The target is a nucleotidyltransferase from Flavobacteriaceae.

Target sequence: MNPEINKIIIETLLPIEPKQIAVFGSYARGEMTEESDIDVLYDFKKCISLFDLVGMKLDLEERLKRKIDLVSKKGLKEWIKPFVMRDLNTIYEKD

Starting antibody Fv, with each chain numbered sequentially: VH: QVQLQESGPGLVKPSQTLSLTCSFSGFLFPDSMDSDGWIRQPSGKGLEWLAYILLEILANYNPSLKSRLTISKDTSKNQVSLKITSVTAADTAVYFCARIYDGIFLYWGQGTLVTVSS VL: DIQMTQSTSSLSASVGDRVTITCRASQRIENWLAWYQQKPGKAVKLLIYYASFLFSGVPSRFSGSGSGTDYTLTISSLQQEDFATYFCQQDFGDPPTFGQGTKLEIK

Predicted starting complex, target first:
């Protein structure tokens, strides 16, 4: 994993007071290519609007120059969890 | 301006397989970890969720219908399909496709009526 | 399955009225509640998500409130275009389930 990429992800999301930020998928496995998305799991103390979510996604994409997937931990269903949890790597956790 | 359009056969005979296609166009928000799904509404009745699909490979089905349903997605064509095998009159409904984020049905198509009748 | 109940199936009102539509869940759903508008032959429209967040492009006369099992959609001053059927939907549990709808008709 790239510490500078992780720093940018954390800095961009910190203003909305996350409880957890993690990465998964090819980036978390060290298998990222130039065409790979970066998959980010987030958990916030309160729900955020879809407008705020899009704003953060676009800001990350501008700074990282690649597509960013933002996945809500609160919305993560049991049928999806095995896919996400297989590669999950927490990069920020408050507590 | 996101557009979803269902396409279906209109009329299907009992015991046959019902096939539906949904075509997406425009900017979809959010666009990467969205799921897509199908919902139906029999005449004068409530909405019933049928299936979700995520990443072309992860599917979840309404347990009461699971044995008869198959959902698939072709990302290169921006299309999602649903098949229902062994249809009966109880499958007569308006069928909607939708783009879903975090369990929220963000965008819906106009619906397509499918009638099962001999 | 979590049952969603809209006790009123049909409601008559006039333009300018304040209208309240209620929805009750069979268990606590932690504000995982959305409201939708349905008109015949048109795509269903999302109005409110997470119980109280207004979706982009939806007029501010629409608002959502509630918690636990009891949720409310309010239209503060009814307009001609608001005559439609309104559904609630939960996604706290699998499968997602919908209320049976409340049809808002012109008086």
């Amino acid at each position: 994993m790239n510490p500078e990429i992780n720093k940018i992800i954390i800095e961009t999301l910190l203003p909305i007071e996350p409880k957890q930020i993690a990465v998964f998928g090819s980036y978390a496995r060290g298998e990222m290519t130039e065409e790979s998305d970066i998959d980010v799991l987030y958990d916030f103390k309160k729900c955020i609007s879809l407008f705020d979510l899009v704003g953060m996604k676009l800001d990350l994409e501008e700074r990282l120059k690649r597509k960013i997937d933002l996945v809500s931990k609160k919305g993560l269903k049991e049928w999806i969890k095995p896919f996400v949890m297989r590669d999950l790597n927490t990069i920020y956790e408050k507590d | 301006q996101v557009q979803l359009q269902e396409s279906g056969p209109g009329l299907v005979k009992p015991s046959q397989t019902l096939s539906l296609t949904c075509s997406f166009s425009g900017f979809l928000f959010p666009d990467s970890m969205d799921s897509d799904g199908w919902i139906r509404q029999p005449s004068g009745k409530g909405l019933e969720w049928l299936a979700y699909i995520l990443l072309e490979i992860l599917a979840n089905y309404n347990p009461s219908l699971k044995s008869r349903l198959t959902i698939s997605k072709d990302t290169s064509k921006n299309q999602v399909s649903l098949k229902i095998t062994s249809v009966t009159a109880a499958d007569t409904a308006v069928y909607f496709c939708a783009r879903i984020y975090d369990g929220i049905f963000l965008y819906w198509g106009q619906g397509t009526l499918v009638t099962v009748s001999s | 399955d979590i049952q969603m109940t809209q006790s009123t199936s049909s409601l008559s009102a006039s333009v300018g009225d304040r209208v309240t539509i209620t929805c009750r869940a069979s268990q606590r759903i932690e504000n995982w509640l959305a409201w939708y508008q349905q008109k015949p032959g048109k795509a269903v429209k999302l109005l409110i998500y997470y119980a109280s967040f207004l979706f982009s492009g939806v007029p501010s006369r629409f608002s959502g409130s509630g918690s636990g099992t009891d949720y409310t959609l309010t239209i503060s001053s009814l307009q001609q275009e608001d005559f439609a059927t309104y559904f609630c939907q939960q996604d706290f549990g699998d499968p997602p389930t919908f209320g049976q709808g409340t049809k808002l008709e012109i008086k």

All complexes described here are computer models, and the binding outcomes drawn from them are predicted rather than measured.

The first design combines heavy S32Q and L58W, and predicted binding is greatly reduced. In the starting complex, heavy Ser32 hydrogen-bonds to target Asp69, while heavy Leu58 rests against target Trp79 and Phe83. Both replacements are larger and may be hard to accommodate, but the variant cannot be placed reliably on the target, and neither change can be blamed alone. The starting sequence remains the working design.

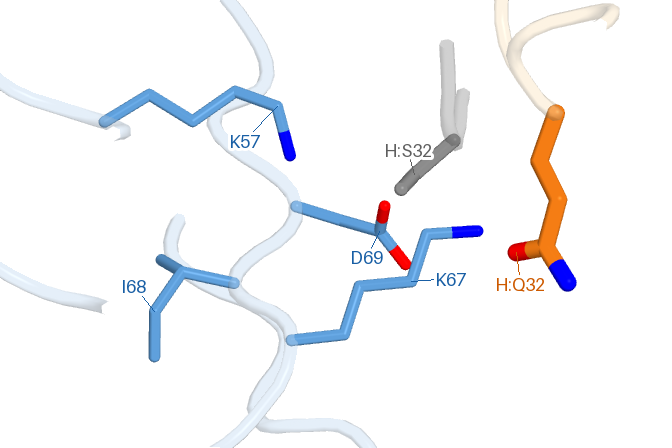
Heavy S32Q near target Lys57, Lys67, Ile68 and Asp69, with the old side chain in gray, the new one in orange and target residues in blue. The close-ups each come from a single predicted structure, whose polar contacts are dashed; the text goes by what most predictions agree on, which may be fewer bonds.

With light W32K, F53V and D91Q, predicted binding is also sharply reduced. Beforehand, light Trp32 lies against target Lys74 and Gly75, light Phe53 covers target Cys47, Ile48 and Ser49, and light Asp91 holds target Lys77 through a salt bridge and a backbone hydrogen bond. No dependable binding geometry emerges, so the loss of aromatic surface and the added positive charge near target lysines are only possible explanations.

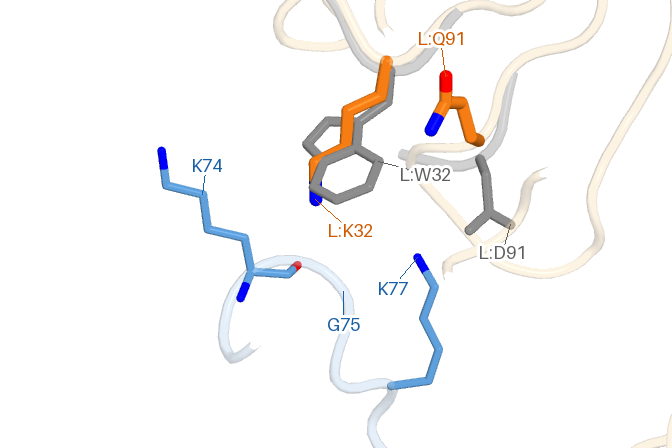
Light W32K and D91Q, laid onto the earlier design's pose, beside target Lys74, Gly75 and Lys77.

Heavy F29I with light Y49S and D94L greatly reduces predicted binding. In the working design, heavy Phe29 contacts target Val54, and light Asp94 grazes target Trp79. Light Tyr49, a framework residue, sits against target Ser49 and Leu50 and hydrogen-bonds to the latter's backbone. Serine is probably too short to do the same, although the modelled complex is too uncertain to show what is lost.

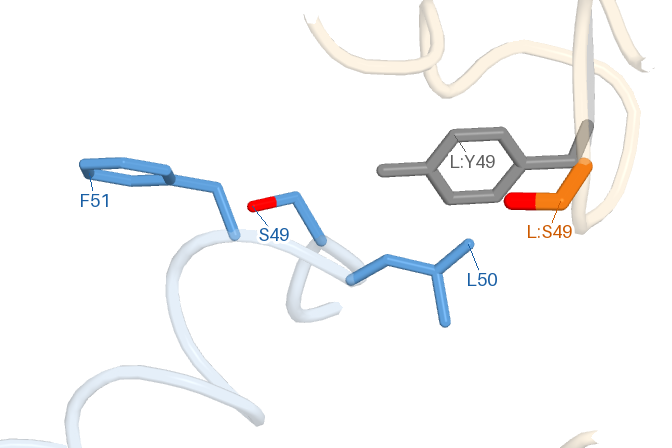
Light Y49S beside target Ser49, Leu50 and Phe51.

Heavy S32R alone improves predicted binding. Where serine offers a hydrogen bond to target Asp69, the arginine in this first heavy-chain loop lies against target Asp37 and Asp69 and forms salt bridges with Asp39 and Asp69. Its length and broad, positively charged tip appear well suited to this acidic cluster. Heavy Phe29 also gains contact with target Leu58. The variant becomes the working design.

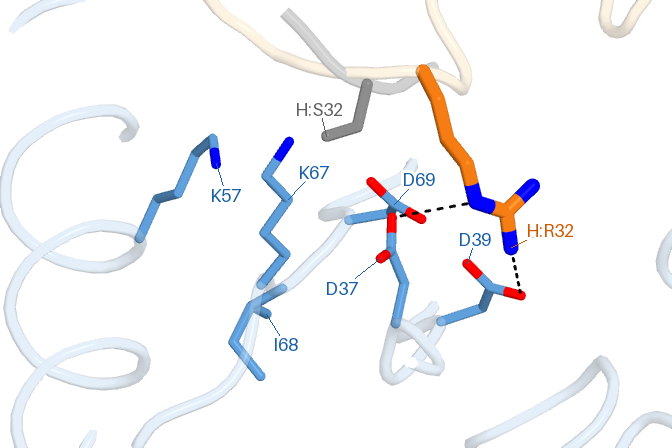
Heavy S32R among target Asp37, Asp39, Lys57 and Asp69.

Predicted binding is much reduced when heavy Y101L accompanies light W32H and F55W. In the working design, heavy Tyr101 meets target Leu50 and Leu53 and hydrogen-bonds to target Tyr42 and the Leu70 backbone; leucine keeps only the Leu50 contact. Light His32 merely brushes target Lys74, whereas light Trp55 still meets target Leu50. Heavy Phe29, Asp31 and Met33 lose contacts too. Shrinking two aromatic side chains plausibly loosens the interface, though their separate costs are unknown.

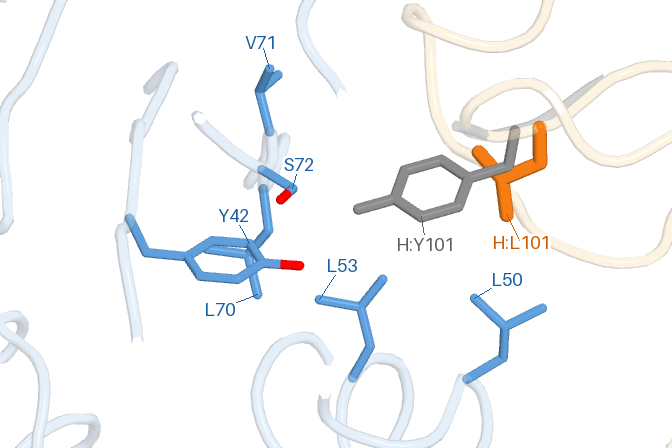
Heavy Y101L with target Tyr42, Leu50, Leu53 and Leu70.

A design carrying heavy N60D with light Y49D and Y50I shows greatly reduced predicted binding. Heavy Asp60 and light Ile50 preserve contact with target Trp79 and Cys47, respectively. Light Asp49, however, keeps no stable hold on the target, suggesting that a short, charged group substitutes poorly for a ring beside target Leu50. Elsewhere, heavy Asp102 gains a hydrogen bond to target Ser72, but heavy Tyr101 loses its hydrogen bonds and light Trp32 parts from target Gly75.

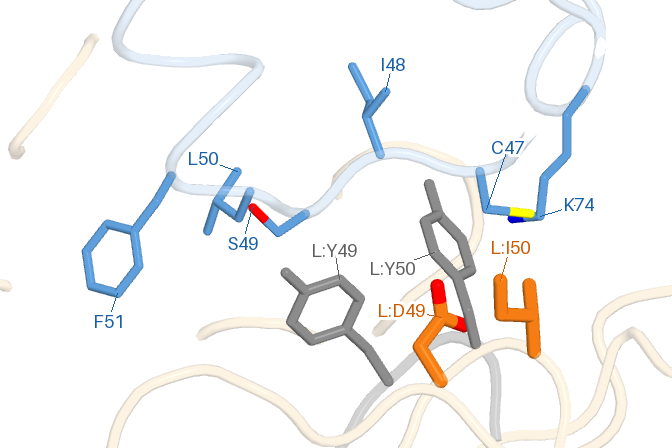
Light Y49D and Y50I along target Cys47 to Phe51.

Heavy R32K and L106M together reduce predicted binding. The lysine retains the salt bridge to target Asp39 but not the one to Asp69, with which it has packing contact and a backbone hydrogen bond. Heavy Met106, like the leucine it replaces, scarcely reaches target Leu50, and heavy Phe29 loses target Leu58. Arginine may span the acidic cluster better than lysine, although the paired change leaves this unproven.

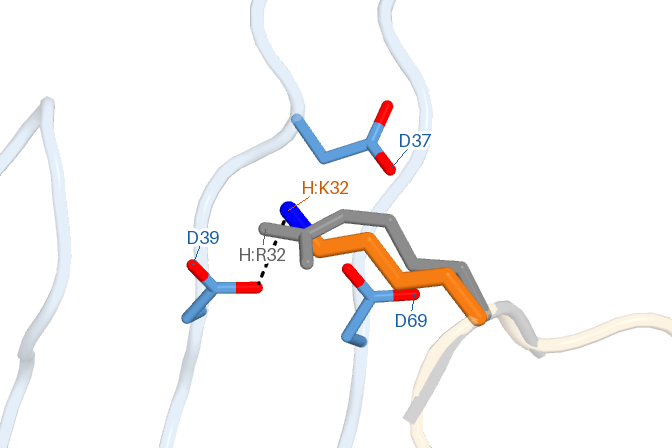
Heavy R32K facing target Asp37, Asp39 and Asp69.

Combining heavy R32S, A59L and Y101F leaves predicted binding greatly reduced. The restored serine gives up the salt bridges and only skirts target Asp69 and its neighbours. Heavy Phe101 stays on target Leu50 and Leu53 but lacks the tyrosine's hydrogen bonds, while heavy position 59 remains at the margin of target Trp79. Since arginine alone was beneficial, its removal probably explains part of the decline, and the working design keeps it.

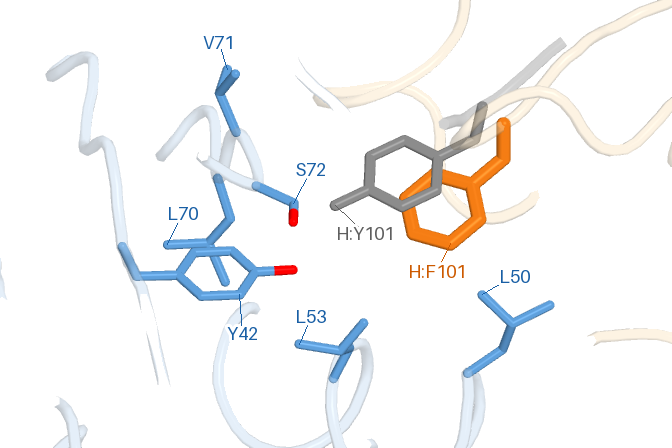
Heavy Y101F near target Tyr42, Leu50, Leu53 and Leu70.

Predicted binding is improved by heavy A59T and D102E. Heavy Asp102, in the third heavy-chain loop, hardly reaches target Ser72 and Gly75. Glutamate, one methylene longer, settles against both and hydrogen-bonds to the Ser72 backbone. Heavy Thr59 is as peripheral to target Trp79 as the alanine, so the added reach is the likelier cause, though it is not tested alone. Heavy Phe29 loses target Leu58, and heavy Tyr101 loses its bond to target Leu70. Both changes are carried forward.

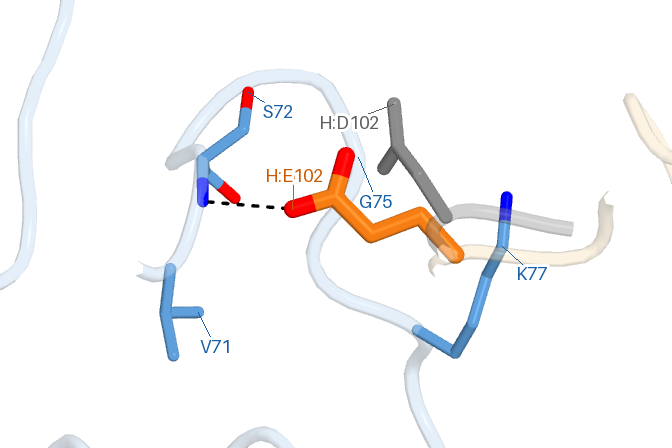
Heavy D102E beside target Val71, Ser72, Gly75 and Lys77.

Light Y50P reduces predicted binding. Proline still touches target Cys47, but its neighbours rearrange. Light Tyr49 loses target Ser49 and the hydrogen bond to the Leu50 backbone, while light Trp32 exchanges target Gly75 for Cys47. New polar contacts from light Tyr49 and Asp91 to target Lys74 apparently do not compensate. Proline's constrained backbone may disturb how the adjoining residues are presented.

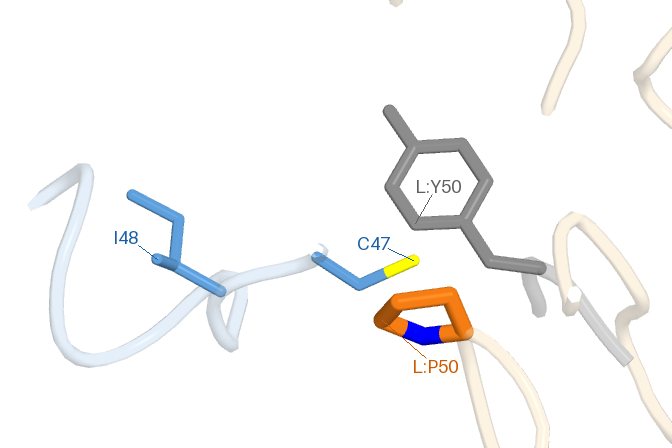
Light Y50P next to target Cys47 and Ile48.

With light Y50F and F53V, predicted binding is again reduced. Light Phe50 maintains the contact with target Cys47, but light Val53 only grazes target Ser49, where phenylalanine covers Cys47 through Ser49. Heavy Asp31 also loses its packing against target Lys57. The missing ring at light position 53 is the most evident explanation, although the two changes are not separated.

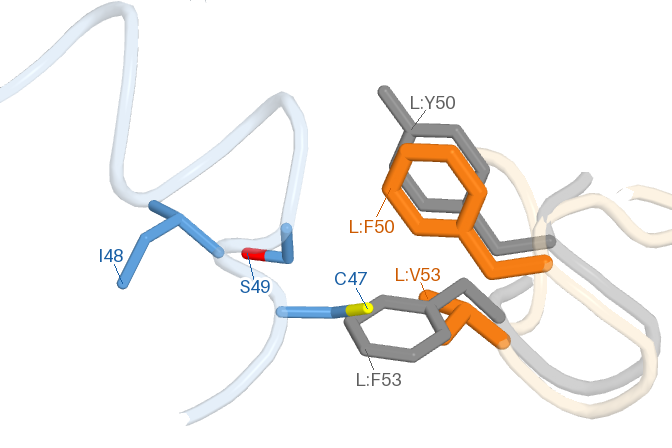
Light F53V and Y50F along target Cys47, Ile48 and Ser49.

Heavy P30E and Y101F, together with light D91Y, improve predicted binding. Heavy Glu30 lies loosely near target Lys57 and Lys67 and may offer an electrostatic attraction that proline cannot. Heavy Phe101 preserves the packing on target Leu50 and Leu53, and because the tyrosine makes no hydrogen bonds to the target at this stage, its hydroxyl may be dispensable. Light Tyr91 keeps the backbone hydrogen bond to target Lys77 but forfeits the salt bridge. These contacts do not clearly explain the gain. All three changes enter the working design.

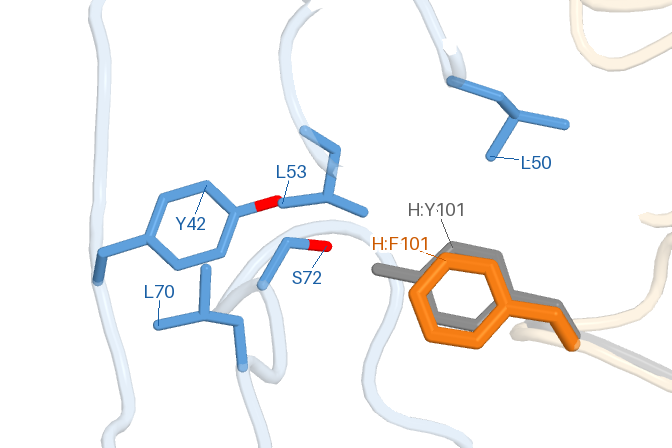
Heavy Y101F with target Tyr42, Leu50, Leu53, Leu70 and Ser72.

Light Y50H leaves predicted binding essentially unchanged. Histidine rests on target Cys47 as tyrosine does, suggesting that either ring serves for this contact. The working design retains tyrosine.

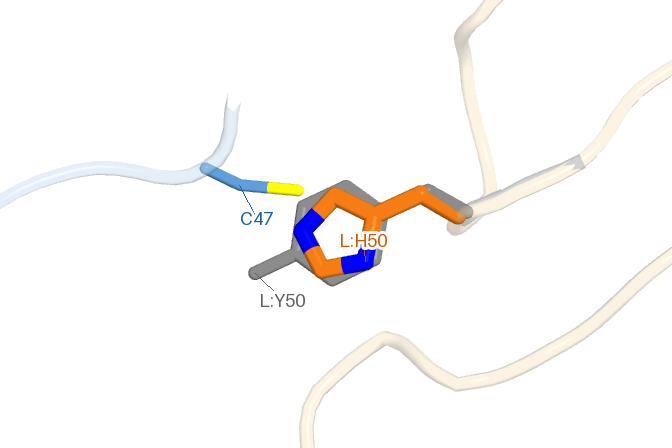
Light Y50H against target Cys47.

For heavy F29W, L54Y and L106W, predicted binding is greatly reduced. The tryptophans make closer contact than their predecessors, heavy Trp29 with target Val54 and heavy Trp106 with target Leu50, and heavy Tyr54 stays on target Trp79 and Ile80. Heavy Arg32, however, loses its salt bridge to target Asp39 and engages target Lys57 and Glu61. The combined bulk may shift the first heavy-chain loop from its preferred position.

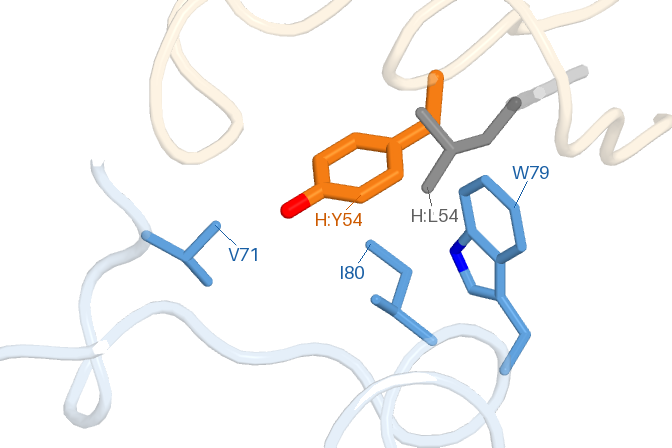
Heavy L54Y near target Val71, Trp79 and Ile80.

Heavy Y52W on its own reduces predicted binding. Both side chains lie against target Trp79, so the contacts offer no clear reason; the larger ring may simply fit less well. The change is not kept.

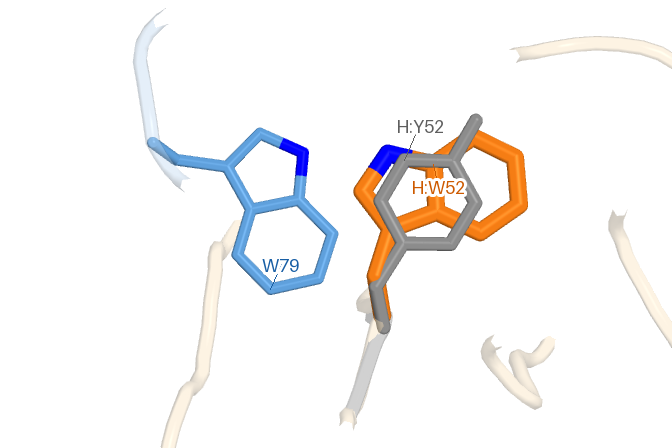
Heavy Y52W beside target Trp79.

The best design overall carries heavy P30E, S32R, A59T, Y101F and D102E with light D91Y. Its complex is modelled with confidence, and its predicted binding is greatly improved over the start.

Final sequence: VH: QVQLQESGPGLVKPSQTLSLTCSFSGFLFEDRMDSDGWIRQPSGKGLEWLAYILLEILTNYNPSLKSRLTISKDTSKNQVSLKITSVTAADTAVYFCARIFEGIFLYWGQGTLVTVSS VL: DIQMTQSTSSLSASVGDRVTITCRASQRIENWLAWYQQKPGKAVKLLIYYASFLFSGVPSRFSGSGSGTDYTLTISSLQQEDFATYFCQQYFGDPPTFGQGTKLEIK

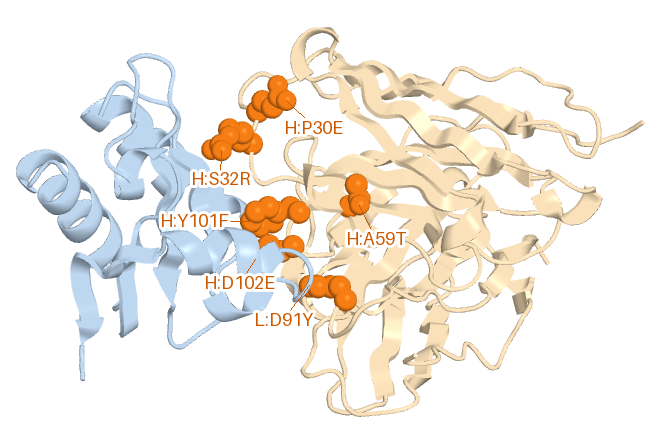
The whole final complex, with the target in pale blue, the binder in pale orange and side chains that differ from the start as orange spheres.

Against this target, the predictions favor long polar side chains at two sites. The best-supported choice is arginine at heavy position 32, bridging target Asp39 and Asp69. Glutamate at heavy position 102 reaches target Ser72 and Gly75, although its benefit is seen only alongside another change.

The rest of the modelled interface is largely hydrophobic and aromatic. Heavy Met33, Tyr52, Leu54, Leu55 and Leu58 cover the surface around target Val71, Trp79, Ile80 and Phe83, while a ring at heavy position 101 meets target Leu50 and Leu53. Light Tyr49, Phe53 and Phe55 line target Cys47 to Leu50, and light Trp32 rests on target Lys74. Light position 50 accepts tyrosine or histidine, and light position 91 can keep its backbone hydrogen bond to target Lys77 without being acidic.

The predictions disfavor proline at light position 50 and tryptophan at heavy position 52. With less certainty, because these changes come in groups, they also argue against replacing heavy Arg32, shrinking the aromatic side chains at heavy position 101 and light positions 32, 49 and 53, or putting bulky rings in place of heavy Leu54 and Leu58.